# Designing an antibody Fv against phosphocarrier protein NPr

Our target is phosphocarrier protein NPr from Alphaproteobacteria: MPTRRFEIVNEKGLHARASARFVETVELFDARARVARDGLVAEGDSLMGLLMLTASRGTTIEVEASGAEAEAMLDALGELIATRFGEEM

Our starting Fv, numbered sequentially along each chain, is: VH: QVQLQQSGPRLVRPSQTLSLTCAISGDSVTTIGAAWSWIRQSPSRGLEWLGRTFYFGEWFNDYAVSVKSRITVNPDTSRNQFTLQLNSVTPEDTALYYCARTTHIRLYFDSTYFEYWGQGTLVTVSS VL: QSALTQPASVSGSPGQSITISCTGTSSKVRLRHDVNWYQQHPDKAPKVLLYEDSKRPSGVSSRFSGSKSGNTASLTISGLQAEDQADYHCSSKLRANNYVFGGGTKLTVL

Co-folded model of the target and the binder:
Amino acid sequence: MPTRRFEIVNEKGLHARASARFVETVELFDARARVARDGLVAEGDSLMGLLMLTASRGTTIEVEASGAEAEAMLDALGELIATRFGEEM
Amino acid sequence: QVQLQQSGPRLVRPSQTLSLTCAISGDSVTTIGAAWSWIRQSPSRGLEWLGRTFYFGEWFNDYAVSVKSRITVNPDTSRNQFTLQLNSVTPEDTALYYCARTTHIRLYFDSTYFEYWGQGTLVTVSS
Amino acid sequence: QSALTQPASVSGSPGQSITISCTGTSSKVRLRHDVNWYQQHPDKAPKVLLYEDSKRPSGVSSRFSGSKSGNTASLTISGLQAEDQADYHCSSKLRANNYVFGGGTKLTVL
């Protein structure tokens, strides 16, 4: 099961809009994501779960993926995060 | 000790809006990690989750695809309750309606189950 | 038509074990997420029996056990008792932030 670490780089972190974009990206793929921060774990397609991770700028999240498109999903999530969820800051 | 008490009309005409209220005691509608759902049950379709609302700094909604164009679930923090509005009803919306609260916070938020249920309100949609 | 398929009815005698299955019905309904099970007696709201596939809330007898393999979840009731006669529902999360229940199974204790 592939696992990647991503540093949150947008100013607001994994807030409501960013979490929604994360969920939308996960749902494009035949895959499942489990997202961890500091012992808290959320499903990658759970808006409430992602919000409750409280991942702010500069924190690292760990994403464990499974399913037929696991690697492609992780690539897309990495790009989404690196581009600050489409936010200017 | 959480209790959910439902109220609302039991007969609704086709094309009108079905409105139900769920009053909460022993908890708050703003409790972080809880979600407040409406679920209905009919002999032909069994149990159907319709939608929910939850609070995390602001209010969020999730709605079942089958009703998404017609449903609204609203919190009312001043009365500690939440409501269902289902627009443009047809006889196929006839069902026993339940409100429910999902389980509270755990270290893992992947799974939700409906821990507390209201008493049920049978709503008939008929001319 | 529920997105989760359960048998319409099952029966057993006191002391026996029975199993109720819950299977996703299409490629969009995969049991990727945890499955919950509810017991419902006549004229009562459902009550949770199992969550996260196999975990029991406080107060639920160890006679109720659950498992999941592939696209099928199972509820097993061992040492069947008369009061187990009820309807049983599985539920899970669909993609697109939606939740679904199985069609329900009526358990008759002979």

Every structure and outcome I describe is a computed prediction, and none is an experimental measurement.

## 1. VH 54 and 105

We begin in VH, with F to T at position 54 and I to V at position 105. F54 rests against target M48, while I105 has no lasting contact.

Here's my read on this pair: probably a large loss in predicted affinity. No reliable bound structure emerges. I suspect threonine is too small and polar to cover the methionine, but I can't separate the edits.

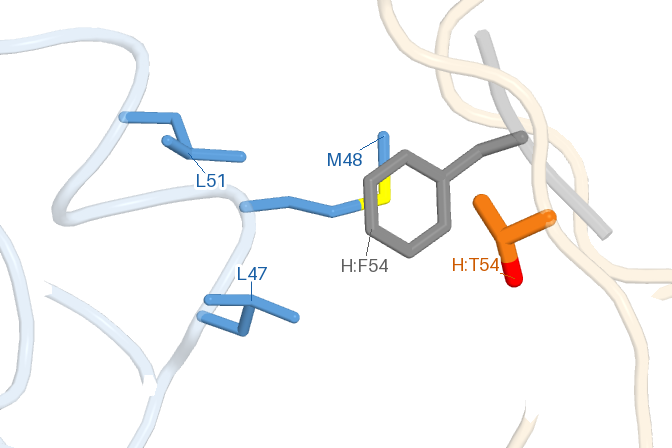
VH F to T at position 54, with the old side chain gray, the new one orange, and target L47, M48 and L51 blue. The close-ups each come from a single predicted structure, whose polar contacts are dashed; the description keeps to bonds found in a majority of the models.

## 2. VH 109

Next is VH F to T at position 109. This phenylalanine lies against target M52, and its backbone hydrogen-bonds to that of target V41.

When we examine predicted binding, the result is rough parity with the best design so far, so we keep phenylalanine. Threonine only grazes V41, and VH Y108 lets go of target R32 and E43. VH I105 now meets target M48, which may compensate.

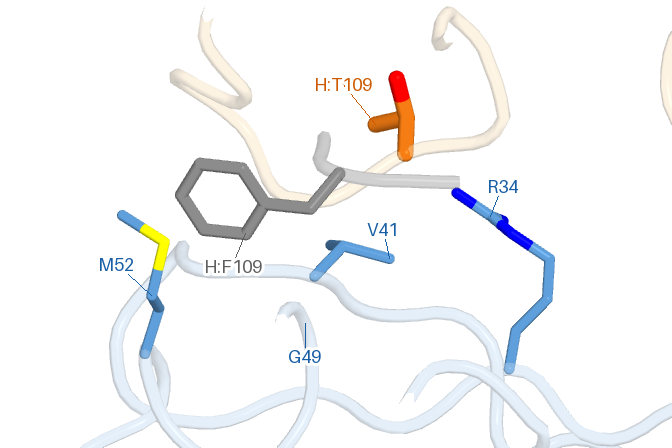
VH F to T at position 109, beside target R34, V41, G49 and M52.

## 3. VH 108 and 110

Now take VH Y to L at position 108 and D to S at position 110. Y108 hydrogen-bonds to target R32 and E43 and leans on V41 and E43. D110 has no regular partner.

With these applied, modelled binding is presumably maintained, and we adopt neither. L108 meets target G39, S110 stays free, and VH F109 loses its hold on target V41 and M52. Fresh packing between VH L107 and target L40 may offset that.

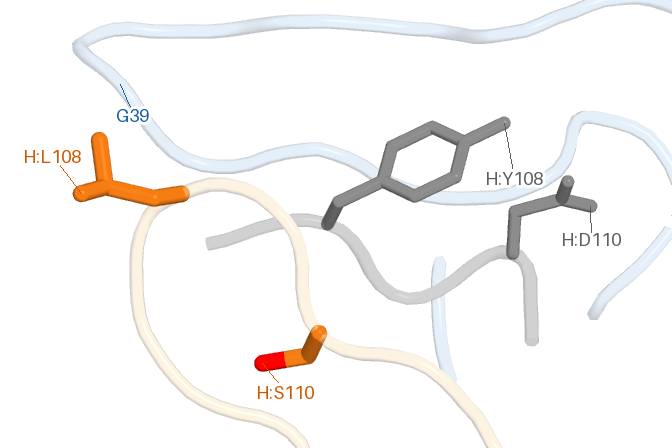
VH Y to L at position 108 and D to S at position 110, near target G39, with the old binder overlaid on the new pose.

## 4. VH 33 and VL 95

This design pairs VH G to V at position 33 with VL R to W at position 95. The glycine brushes target M48 and M52, and the arginine brushes target E27, F29 and D30.

Against the best design so far, the pair sharply lowers predicted affinity. The complex is too uncertain to read. Valine may crowd the methionines, or tryptophan may suit the acidic patch poorly.

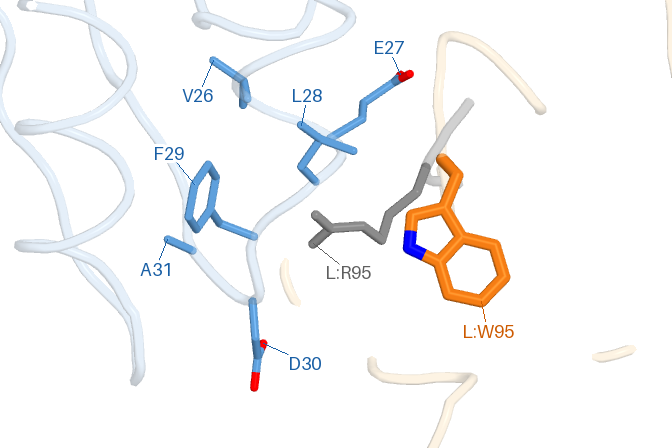
VL R to W at position 95, beside target V26 through A31.

## 5. VH 33, 58 and 110, and VL 95

In VH we make G to Y at position 33, E to W at position 58 and D to Y at position 110. In VL we make R to S at position 95. G33 and R95 have those same glancing contacts, E58 skims target A16, and D110 is unengaged.

My read: probably a loss in computed affinity. Y33 reaches target M52, and Y110 covers target R34 and V41 through E43. W58 finds no partner, and S95 grazes target E27 and D45. Meanwhile VH L107 loses its backbone bond to target V41, and VH Y108 loses its hydrogen bonds. The added packing may not repay that cost.

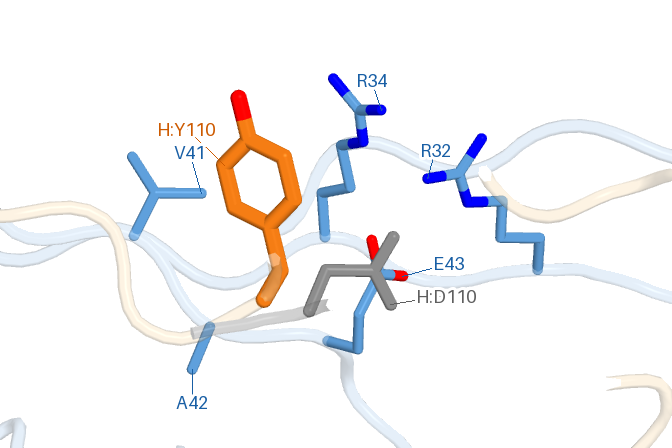
VH D to Y at position 110, beside target R32, R34, V41, A42 and E43.

## 6. VH 110 and VL 93

Consider VH D to G at position 110 with VL K to R at position 93. D110 holds nothing steadily, while K93 forms a salt bridge with target D45 and hydrogen-bonds to its backbone.

We check predicted binding and find a gain, so both edits carry forward. R93 keeps those bonds, G110 sits lightly by target E43, S46 and G49, and VH F109 adds a backbone bond to E43. Perhaps removing a negative charge lets the loop settle near that glutamate, though arginine may contribute too.

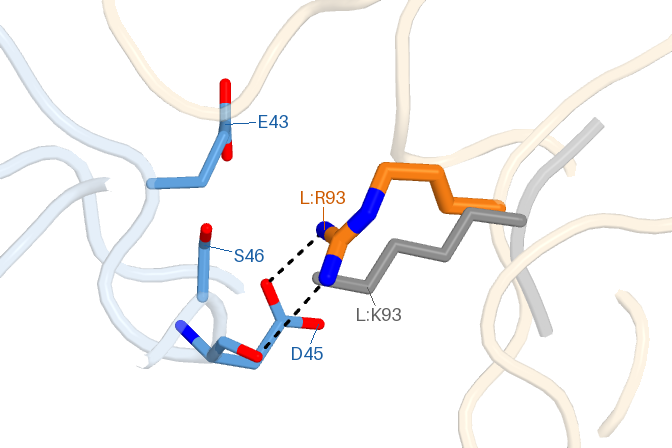
VL K to R at position 93, beside target E43, D45 and S46.

## 7. VH 54 and 109

We now make VH F to V at position 54 and F to L at position 109. F54 touches target M48. F109 nestles among target L40, A42, G49 and M52, with backbone bonds to V41 and E43.

With both applied, binding is expected to be greatly reduced, and no dependable pose remains. Both replacements are hydrophobic, so size or shape may matter. Since position 109 tolerates threonine, I suspect position 54, though no design isolates it.

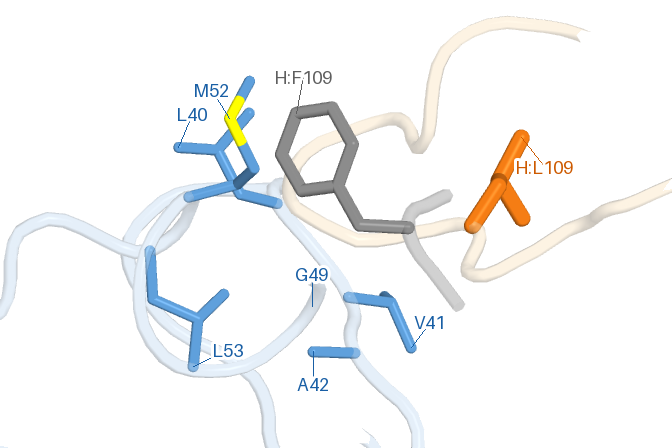
VH F to L at position 109, overlaid on the earlier pose, with target L40, V41, A42, G49 and M52.

## 8. VH 107

What about VH L to R at position 107? The leucine pairs its backbone with that of target V41.

Relative to the best design so far, this raises predicted affinity, and we keep it. Arginine preserves the pairing, lies along target L40 and hydrogen-bonds to the backbone of target D38 and G39. VL D34 also gains a salt bridge with target R34. Arginine's long stem and polar tip probably suit this junction of strand and loop.

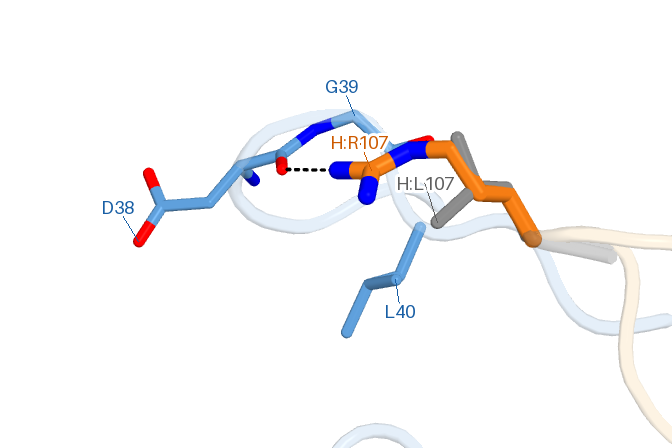
VH L to R at position 107, beside target D38, G39 and L40.

## 9. VH 102

Here we have VH T to S at position 102, a residue with no persistent target contact.

My read is probably no real difference in predicted binding, so threonine stays. Serine doesn't engage the target either, and the missing methyl group seems to matter little.

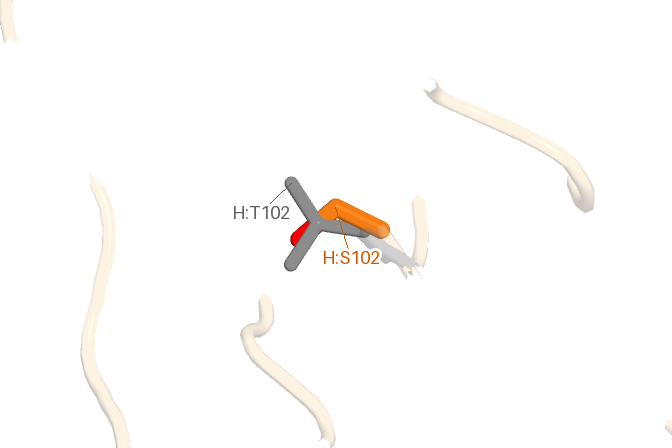
VH T to S at position 102, with no target residue near enough to draw.

## 10. VH 35

Next comes VH A to I at position 35, where alanine sits against target M48.

Looking at computed binding, we get about a tie, and alanine stays. Isoleucine touches the same methionine, so the extra bulk apparently fits without adding much.

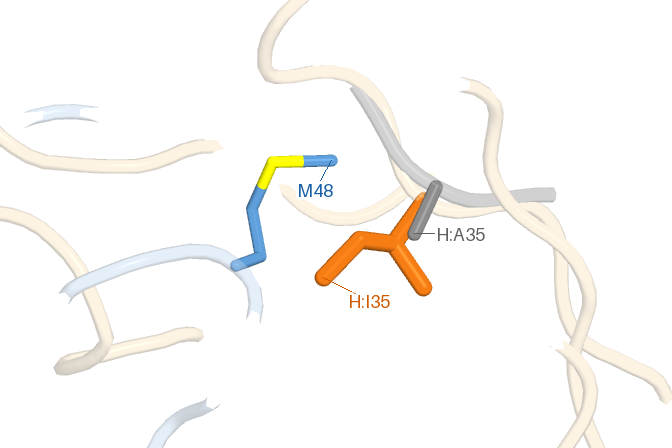
VH A to I at position 35, beside target M48.

## 11. VH 109 and VL 32, 33 and 95

We combine VH F to R at position 109 with VL R to E at position 32, H to K at position 33 and R to W at position 95. F109 contacts target L40, V41, G49 and M52. VL R32 salt-bridges target D30 and contacts target R32. H33 hydrogen-bonds to target D45, and R95 engages target E27 and the backbone of F29 and A31.

With all these applied, predicted binding falls steeply, leaving no trustworthy structure. Putting charge in a hydrophobic pocket, or glutamate beside target D30, could be costly, but I can't assign blame.

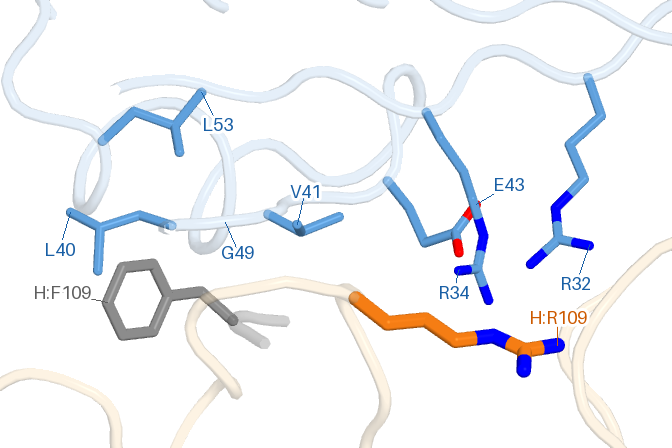
VH F to R at position 109, overlaid on the earlier pose, with target R34, L40, V41, E43 and G49.

## 12. VH 108 and VL 33

Now try VH Y to P at position 108 and VL H to R at position 33. Y108 rests on target V41 and E43 and hydrogen-bonds to the latter. H33 bonds to target D45.

From our current baseline, this greatly lowers modelled affinity. R33 salt-bridges target E43 and D45 but approaches the positive target R32, which loses its bridge to VL D34. P108 makes no lasting contact, and VH R107 and F109 lose their backbone bonds to target V41. Proline plausibly distorts that pairing, though repulsion may also contribute.

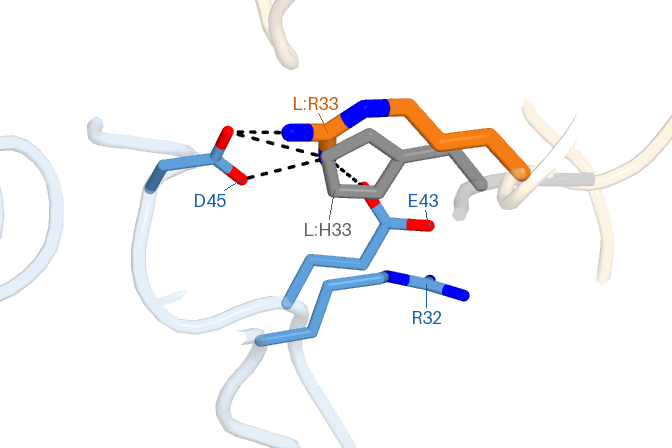
VL H to R at position 33, beside target R32, E43 and D45.

## 13. VH 52

We turn to VH R to L at position 52. The arginine only just reaches target M48.

My read: probably little change in predicted affinity, so arginine stays. Leucine has no steady contact, which suggests this position is peripheral.

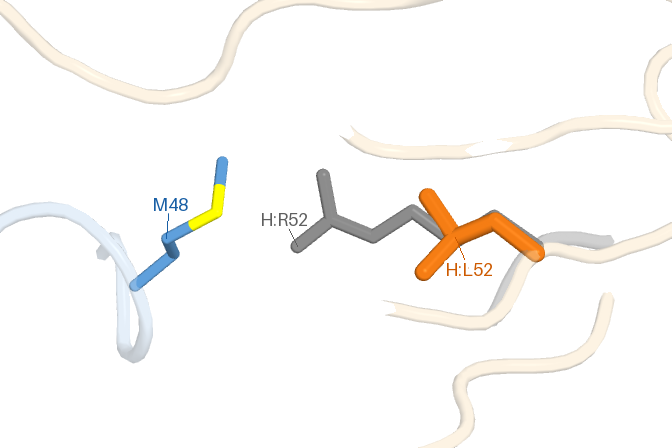
VH R to L at position 52, near target M48.

## 14. VH 56 and 57, and VL 33 and 98

VH takes F to H at position 56 and G to E at position 57. VL takes H to N at position 33 and N to S at position 98. F56 covers target L51 and M52, H33 bonds to target D45, and the others have no regular partners.

Examining predicted binding, we see a gain over the best design so far, and all four carry forward. H56 and N33 keep the old contacts, while E57 and S98 remain free. VL N97 gains a hydrogen bond to the backbone of target L47, which may help, although VL K68 now nears the like-charged target R32. No single edit can claim the credit.

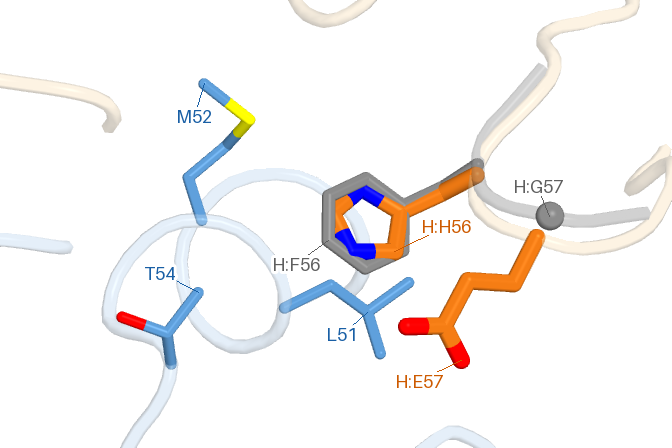
VH F to H at position 56 and G to E at position 57, beside target L51, M52 and T54.

## 15. VL 33 and 93

Suppose we restore two starting residues in VL, with N to H at position 33 and R to K at position 93. N33 hydrogen-bonds to target D45, while R93 salt-bridges it and presses against it and target S46.

With these applied, binding is predicted to be much reduced. Yet both still engage D45, and K93 adds a salt bridge to target E27. VL D34 loses its bridge to target R34, but the contacts don't readily explain so large a drop.

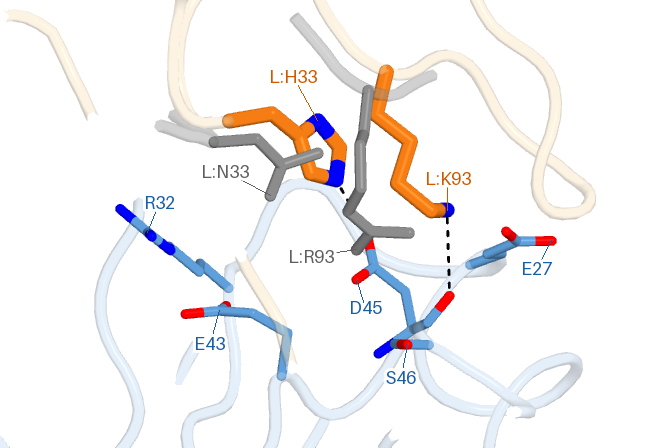
VL R to K at position 93 and N to H at position 33, with target E27, R32, E43, D45 and S46.

## 16. VH 33

Take VH G to F at position 33, where glycine lightly touches target M48 and M52.

Compared with the best design so far, this lowers computed affinity by a wide margin. The ring meets M52, but VH I32 loses its contact there, and VL R95 loses its bond to the backbone of target E27. Crowding is my inference, and it fits the valine and tyrosine designs too.

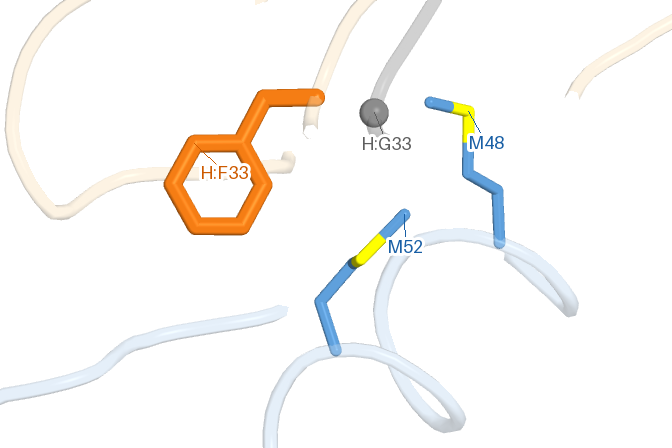
VH G to F at position 33, beside target M48 and M52.

## What NPr wants from a binder

The overall best is design 14, which inherits the edits of designs 6 and 8 and is predicted to bind far better than the start.

Its sequence is: VH: QVQLQQSGPRLVRPSQTLSLTCAISGDSVTTIGAAWSWIRQSPSRGLEWLGRTFYHEEWFNDYAVSVKSRITVNPDTSRNQFTLQLNSVTPEDTALYYCARTTHIRRYFGSTYFEYWGQGTLVTVSS VL: QSALTQPASVSGSPGQSITISCTGTSSKVRLRNDVNWYQQHPDKAPKVLLYEDSKRPSGVSSRFSGSKSGNTASLTISGLQAEDQADYHCSSRLRANSYVFGGGTKLTVL

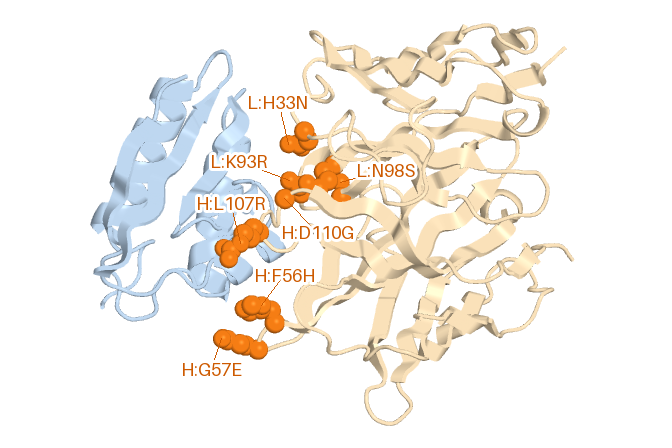
The final complex, with the target pale blue, the binder pale orange, and side chains that differ from the start as orange spheres.

The predictions favor covering the target's helical L47, M48, L51 and M52 with VH I32 and rings at VH 54, 56 and 60. Histidine serves at 56, while VH 33 does best as glycine.

Along the target's strand, they favor backbone pairing with V41, supported by arginine at VH 107 and probably glycine at 110. VH Y108 and F109 pack here, though each tolerates at least one replacement.

On the polar side, they favor VL N33 and R93 together at target D45. The best design also keeps VL R32 at target D30, VL D34 at target R32 and R34, and VL R95 at target E27.

They argue against bulk at VH 33. Less certainly, because these edits come with others, they disfavor shrinking VH F54, proline at VH 108, arginine at VH 109, charge reversal at VL 32, lysine or arginine at VL 33, and tryptophan at VL 95.